Client: The target is a DeoR family transcriptional regulator from Gammaproteobacteria.

Target sequence: MTRQCIQQVHFSKAFIGIDGWQPETGFTGRDMMRTDVVNAVLEKECEAIVLTDSSKFGAVHSYSIGPVERFNRVITDSKIRASDLMYLEHSKLTVHVVDI

Starting antibody Fv, numbered sequentially along each chain: VH: QVQLQESGPGLVAPSQSLSITCTVSGFELSSNVFNWVRQPPGKGLEWLGMIFSNSYTSYNSALKSRLSISKDNSKSQVFLKMNSLHTDDTARYYCARLVEHDALYWGQGTTLTVSS VL: DIVLTQSPASLSASVGETVTITCRASGNNDDDLAWYQQKQGKSPQLLVYYASKLDDGVPSRFSGSGSGTQYSLKINSLQPDDFGSYYCQHNEGLQITFGGGTKLEIK

The predicted pose of the binder on its target:
């Protein structure tokens, strides 16, 4: 049902929440059904923007969100670990850090 | 192995500005994160700031108003600038590369003396 | 901001002795703690990262331990080359903090 509704809608930007990220696994989600909806959104022609708090970096969950190269930007906060920010910058992603 | 070589003026008068250069070899500057740390004579280590591959910078909040970190990828150089020098800024200044789990690999350091 | 308190500030010991240096964090730091050795006149050198992992080339007589707010560096069977200063380091987000240091001197 939800995938069919998404296929019928056009949008320019999608803001994507995640539950985890590591360099070797990419972005991951905790919940299969929510993750499936996100991956359906990523099939559309849109700018894909990760918006998450920094606590998600370093965590791994069961369901893949992606692939990493599908995303354009990451927005997170200044409590991100320096080495995680370094690894994100090795990707083609534009990373925006908001001071908190 | 990465080599980090700091160079600077050695002696500077109070109220003037400092510019110290870290020359990097054995590693791509554009894909790494670099830190500046100082050590006053006989004292401990004080972190000053870091610069990321995309030139994002983070600074020690107590010193932020006087610090600027920049880099030139074509010259493989990282720069530390510090304004309004005091005699308390006398220290050995180190460049350090960020590695796994936010640990540091250090350069040799260069000594700055702030004196009249 | 997490404050790191190292103990002792200074320590005298003989070659062959075993010593322990401690680092206490004011809050839990998720084991992102590193230890450095600084020999007199030299730059700091990484010994331990992630609380307990030895950097390449570091002798096995060095060991790191601890978690949460309490961390230790143990040096078994001191060698003449081990005398100098030792620092712990914590990272909180994009900020780096060092402990005050421990000077290890020959008795």
């Amino acid at each position: 049902m939800t995938r069919q509704c998404i296929q019928q809608v056009h949008f320019s930007k999608a803001f994507i929440g995640i539950d985890g990220w590591q360099p070797e696994t990419g972005f991951t989600g905790r919940d299969m059904m929510r993750t499936d909806v996100v991956n359906a959104v990523l099939e559309k022609e849109c700018e894909a923007i990760v918006l998450t708090d920094s606590s998600k970096f370093g965590a791994v969950h069961s369901y893949s969100i992606g692939p990493v190269e599908r995303f354009n930007r990451v927005i997170t906060d200044s409590k991100i670990r320096a080495s995680d920010l370094m690894y994100l910058e090795h990707s083609k992603l534009t990373v925006h850090v908001v001071d908190i | 192995q990465v080599q980090l070589q700091e160079s600077g003026p050695g002696l500077v008068a109070p109220s003037q500005s400092l510019s110290i250069t870290c020359t990097v070899s054995g590693f791509e500057l554009s894909s790494n994160v670099f830190n500046w740390v100082r050590q006053p004579p006989g004292k401990g280590l004080e972190w000053l700031g870091m610069i990321f591959s995309n030139s994002y910078t983070s600074y020690n909040s107590a010193l932020k108003s006087r610090l600027s970190i920049s880099k030139d990828n074509s010259k493989s150089q990282v720069f530390l600038k510090m304004n309004s020098l005091h005699t308390d800024d006398t220290a050995r200044y180190y460049c350090a590369r960020l590695v796994e789990h936010d640990a540091l690999y250090w350069g040799q350091g260069t000594t700055l003396t702030v004196s009249s | 901001d997490i404050v790191l308190t190292q103990s002792p500030a200074s320590l005298s010991a003989s070659v062959g002795e075993t010593v322990t240096i401690t680092c206490r964090a004011s809050g839990n730091n998720d084991d992102d703690l590193a230890w450095y050795q600084q020999k007199q006149g030299k730059s700091p050198q990484l010994l331990v990262y992630y609380a307990s992992k030895l950097d390449d080339g570091v002798p096995s007589r060095f060991s790191g331990s601890g978690s949460g707010t309490q961390y230790s560096l143990k040096i078994n069977s001191l060698q003449p080359d081990d005398f100098g200063s030792y620092y712990c380091q914590h990272n909180e987000g994009l900020q780096i903090t060092f402990g005050g240091g421990t000077k290890l001197e020959i008795k």

Consultant: The structures and binding effects discussed here are model predictions, not experimental results.

Client: What does heavy-chain F52L do?

Consultant: In CDR-H2, F52 rests against A82, L85 and E89 on a target helix. Predicted affinity decreases with leucine, so the starting design remains the running best. The mutant cannot be placed reliably on the target, but leucine probably covers less of the helix than the broad aromatic ring.

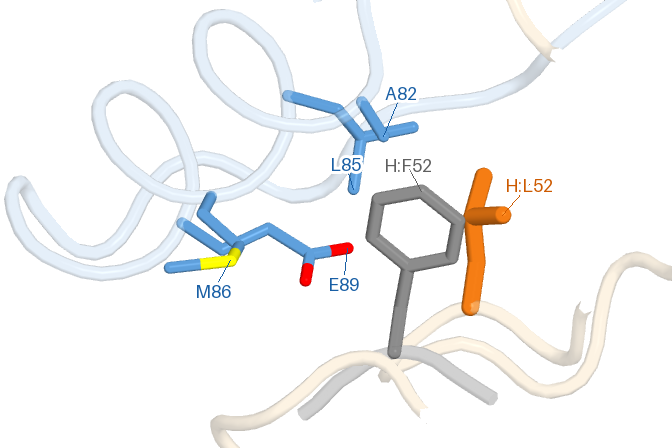
Heavy-chain F52L beside target A82, L85, M86 and E89, with the old side chain gray, the new one orange and target residues blue. Each close-up shows one of several predicted models, with close polar atoms joined by dashes; the discussion ignores those that don't recur across predictions.

Client: And heavy-chain H101Y, in CDR-H3?

Consultant: H101 only grazes target R81 and S83. The change is computed to be favorable and joins the running best. Tyrosine lies against R81, while heavy-chain L98 gains contact with S83 and heavy-chain D102 meets target A82, hydrogen-bonding to its backbone. The larger ring may help seat the whole loop.

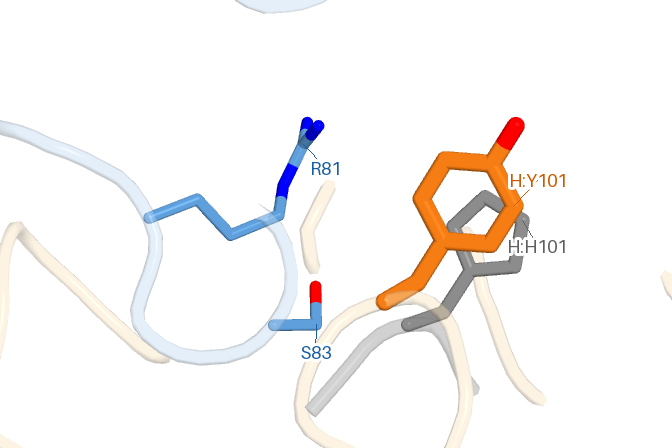
Heavy-chain H101Y with target R81 and S83.

Client: What about light-chain E92Y?

Consultant: This CDR-L3 glutamate forms a salt bridge with target K79. Tyrosine is expected to reduce affinity, so E92 stays. The new contacts are uncertain, but a neutral ring probably cannot repay the loss of the charge pair present in this design.

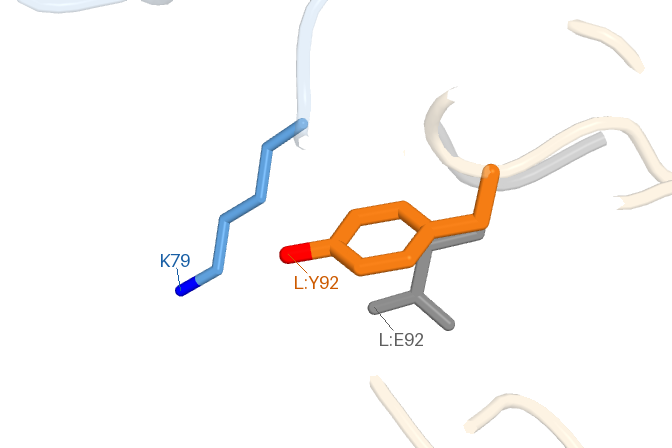
Light-chain E92Y with target K79.

Client: How does heavy-chain D102T fare?

Consultant: From CDR-H3, D102 touches target R81 and A82 and hydrogen-bonds to the backbone of A82 and S83, as well as the S83 side chain. Predicted affinity decreases sharply, and the change is dropped. No dependable binding arrangement emerges. Threonine, branched and uncharged, probably cannot reproduce the carboxylate's bonds at the start of the helix.

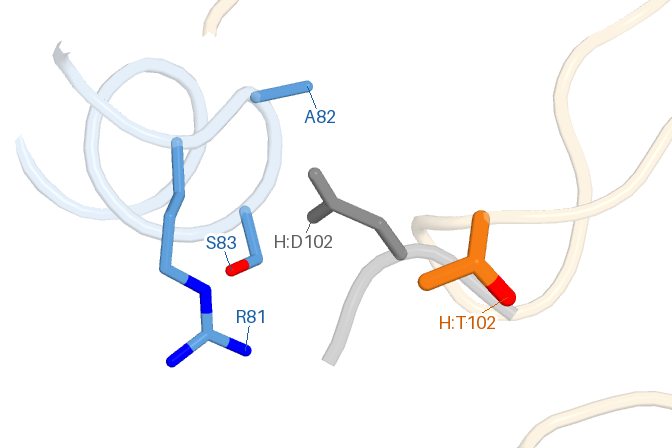
Heavy-chain D102T with target R81, A82 and S83.

Client: What happens with light-chain G93D?

Consultant: G93 in CDR-L3 skims the target from S78 through A82. Aspartate is computed to be strongly unfavorable, so glycine stays. The mutant's placement is unclear; a side chain may crowd the target loop or disturb a backbone shape that glycine permits.

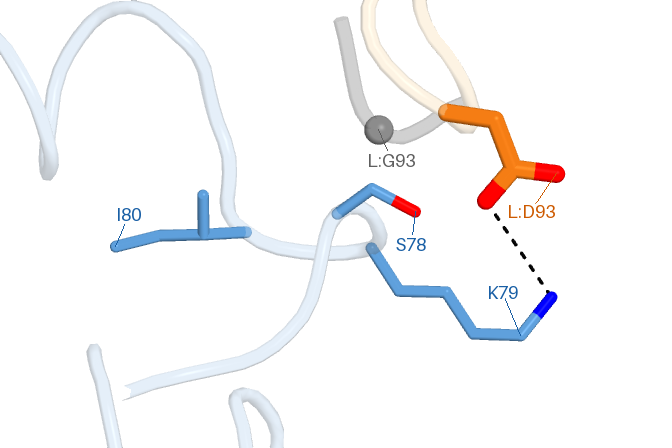
Light-chain G93D with target S78, K79 and I80.

Client: And heavy-chain D102N?

Consultant: This replaces the same aspartate that bonds to target A82 and S83. It is expected to reduce affinity and is not kept. There is no trustworthy structure to inspect, but asparagine preserves the size while losing the charge. That suggests the charge matters, as it often does where a helix begins with exposed backbone NH groups.

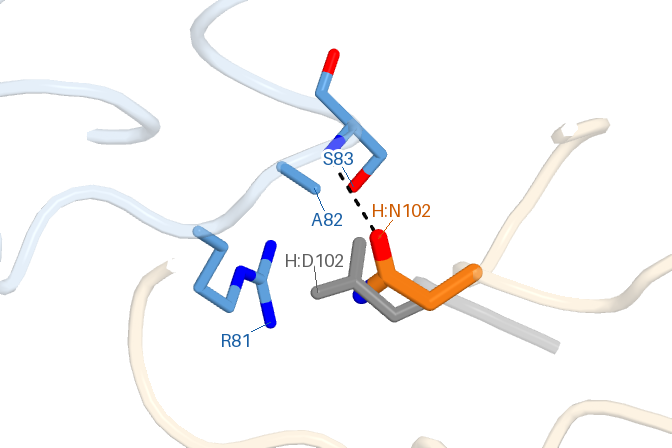
Heavy-chain D102N with target R81, A82 and S83.

Client: What about heavy-chain F52Y and D102N together with light-chain N91K?

Consultant: F52 covers target A82, L85 and E89, D102 holds the helix start, and N91 in CDR-L3 brushes target R81. Predicted affinity decreases greatly, leaving the running best unchanged. The mutant's contacts are unresolved. D102N is already unfavorable alone; lysine near R81 could add repulsion, and the tyrosine hydroxyl could fit poorly, but neither effect is isolated.

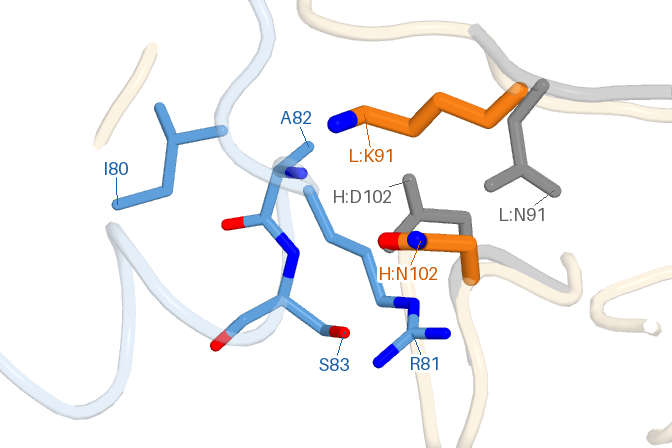
Heavy-chain D102N and light-chain N91K laid onto the earlier design's pose, with target I80, R81, A82 and S83.

Client: How about light-chain G93Y?

Consultant: This is again the glycine lying lightly along target S78 to A82. Tyrosine is expected to reduce affinity substantially and is discarded. Although the complex is uncertain, similar results for a small acid and a large aromatic suggest a need for glycine's compactness or flexibility.

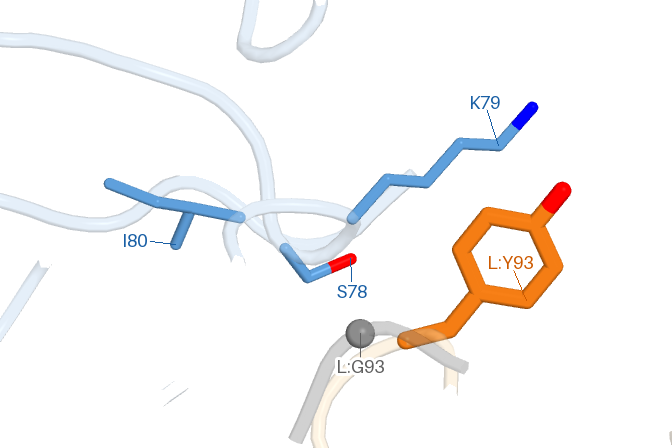
Light-chain G93Y with target S78, K79 and I80.

Client: And heavy-chain S53A and L98Q with light-chain G93L?

Consultant: S53 in CDR-H2 hydrogen-bonds to target E89, L98 in CDR-H3 contacts target A82 and S83, and G93 borders the preceding target loop. The combination is computed to be highly unfavorable and is not carried forward. It yields no reliable geometry. Losing glycine could suffice, though a polar glutamine against A82 may also cost something; the changes cannot be separated here.

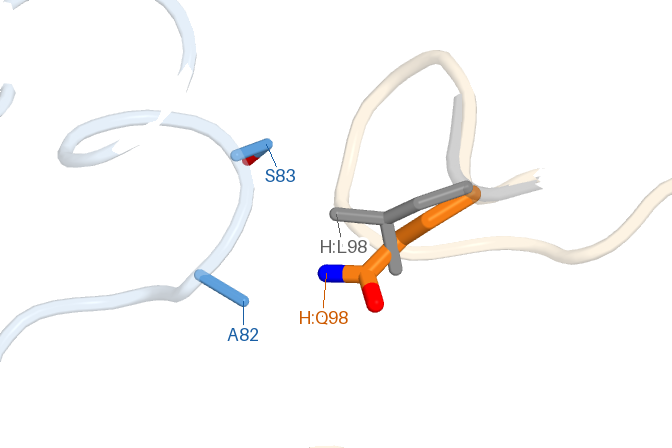
Heavy-chain L98Q laid onto the earlier design's pose, with target A82 and S83.

Client: What does heavy-chain N54Q do?

Consultant: N54 in CDR-H2 touches and hydrogen-bonds to target E89. Predicted affinity increases, making this mutant the running best. Glutamine stays against E89, bonds to it through its own backbone, and adds hydrogen bonds to the backbone of target L93 and V95. Its extra reach toward the strand apparently outweighs the losses elsewhere: heavy-chain L98 and Y101 no longer press on target S83 and R81, respectively, and heavy-chain D102 loses its bond to target A82.

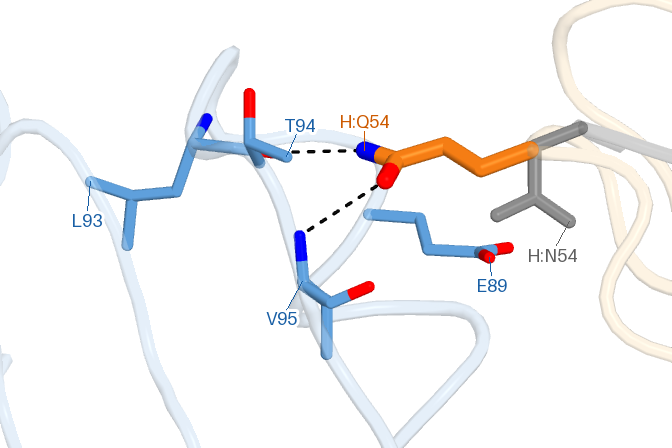
Heavy-chain N54Q with target E89, L93, T94 and V95.

Client: What about heavy-chain V99D with light-chain E92Y and L94V?

Consultant: In the running best, neither V99 in CDR-H3 nor E92 contacts the target consistently, while L94 in CDR-L3 sits against target I80, A82 and L85. The set is expected to enhance affinity, and all three changes are kept.

Light-chain V94 now rests on target S78 with a backbone-to-backbone hydrogen bond, and light-chain Y92 lies against target K79. In the heavy chain, D99 grazes target S83 and M86, E100 gains contact with target Y87, and M50 loses contact with target A82. CDR-L3 may fit the target loop better, though no single change can take the credit. E92Y was unfavorable alone, but here it has different neighbors and no steady salt bridge to break.

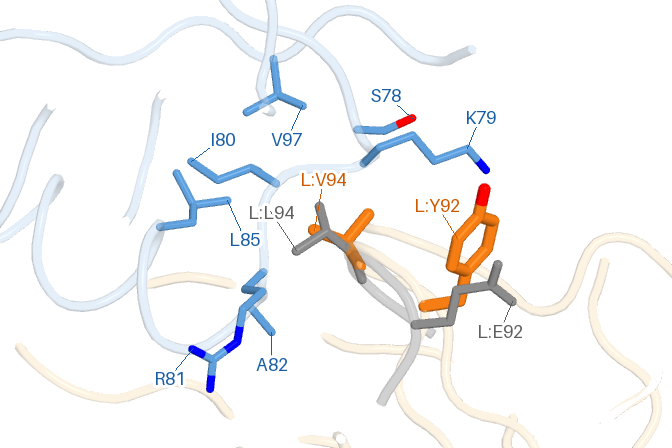
Light-chain L94V and E92Y with target S78 through A82, L85 and V97.

Client: How does heavy-chain S31D fare?

Consultant: S31 in CDR-H1 hydrogen-bonds through its backbone to target H90. Predicted affinity is essentially unchanged, so serine stays. The bond persists, plausibly because it needs no particular side chain, and heavy-chain Q54 gains contact with target V95 without evident benefit.

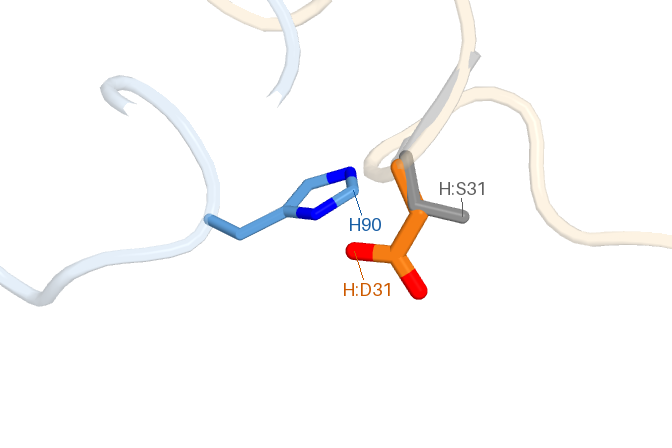
Heavy-chain S31D with target H90.

Client: And heavy-chain L104P?

Consultant: L104, near the end of CDR-H3, makes no lasting contact with the target. Proline is computed to be severely unfavorable and is rejected. Contacts do not explain this, and the mutant's placement is uncertain. Proline restricts the backbone and removes its NH, which might distort the loop carrying heavy-chain D102.

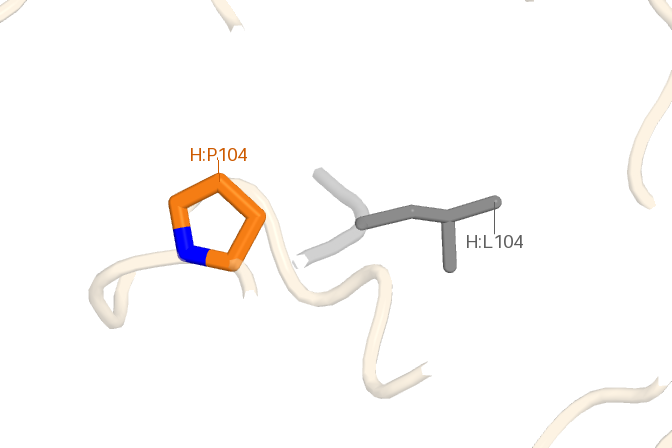
Heavy-chain L104P laid onto the earlier design's pose, with no target residue close enough to draw.

Client: What does heavy-chain S53A do alone?

Consultant: S53 bonds to target E89 through both its backbone and its hydroxyl. The change is computed to be roughly neutral, and the running best stands. Alanine keeps the backbone bond and rests against E89, so the hydroxyl seems dispensable. This hints that its companions caused the earlier combined loss, although the surrounding design differs.

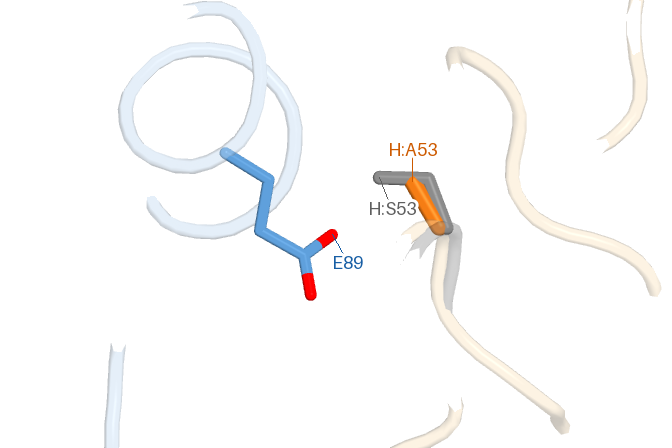
Heavy-chain S53A with target E89.

Client: What about heavy-chain S31D and E100M with light-chain I96F?

Consultant: S31 has its backbone bond to target H90, E100 in CDR-H3 leans on target Y87, and I96 in CDR-L3 has no regular target partner. Predicted affinity stays about the same, so none is adopted. M100 keeps the Y87 contact and bonds through its backbone to target S83, and F96 reaches target A82, but D31 now only brushes target M86 and H90. Gains and losses may cancel.

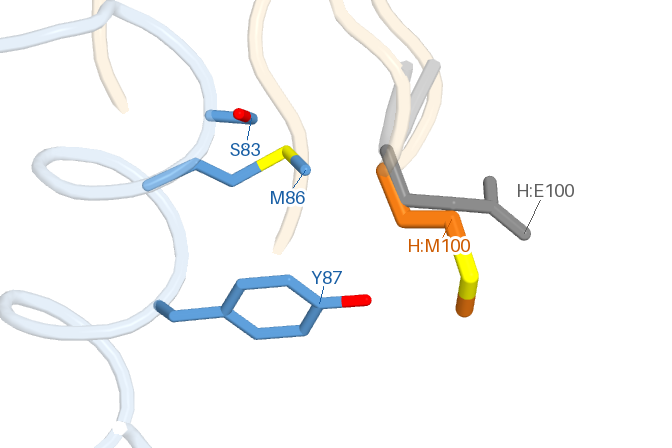
Heavy-chain E100M with target S83, M86 and Y87.

Client: Which design is best overall?

Consultant: It carries heavy-chain N54Q, V99D and H101Y with light-chain E92Y and L94V. Its predicted affinity is far above that of the starting design, and its interface is modelled with confidence.

Final design: VH: QVQLQESGPGLVAPSQSLSITCTVSGFELSSNVFNWVRQPPGKGLEWLGMIFSQSYTSYNSALKSRLSISKDNSKSQVFLKMNSLHTDDTARYYCARLDEYDALYWGQGTTLTVSS VL: DIVLTQSPASLSASVGETVTITCRASGNNDDDLAWYQQKQGKSPQLLVYYASKLDDGVPSRFSGSGSGTQYSLKINSLQPDDFGSYYCQHNYGVQITFGGGTKLEIK

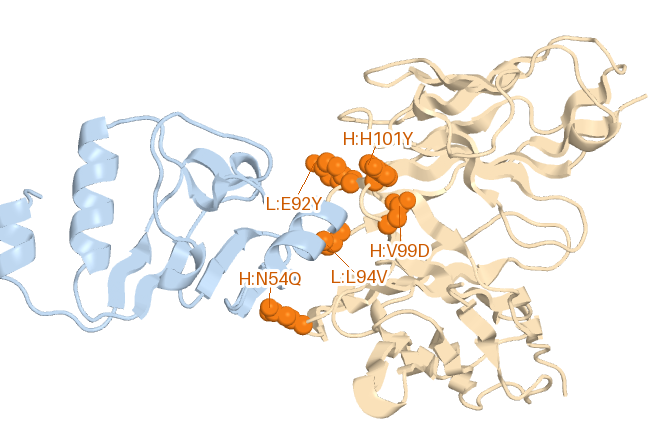
The whole final complex, with the target pale blue, the binder pale orange and side chains that differ from the start as orange spheres.

Client: What does this target want from a binder?

Consultant: The predictions favor a grip on the target helix from A82 to H90, extended on both sides. At its start, they favor acidic side chains: heavy-chain D102 hydrogen-bonds to target S83, and both it and light-chain D32 form salt bridges with target R81. Along its face, they favor aromatic heavy-chain F52, accompanied by hydrophobic heavy-chain V33 and L98.

On one side, heavy-chain Q54 offers an amide long enough to reach the backbone of target L93 and V95, while heavy-chain Y56 meets target V97 and D99. On the other, aromatic light-chain Y92 and compact light-chain V94 suit target K79 and S78, though they are favored only as a set with heavy-chain V99D.

Heavy-chain positions 31 and 53, which bond through their backbones, tolerate aspartate and alanine, respectively. The predictions argue against removing the charge at heavy-chain 102, shrinking heavy-chain F52 to leucine, giving light-chain G93 a side chain, or placing proline at heavy-chain 104.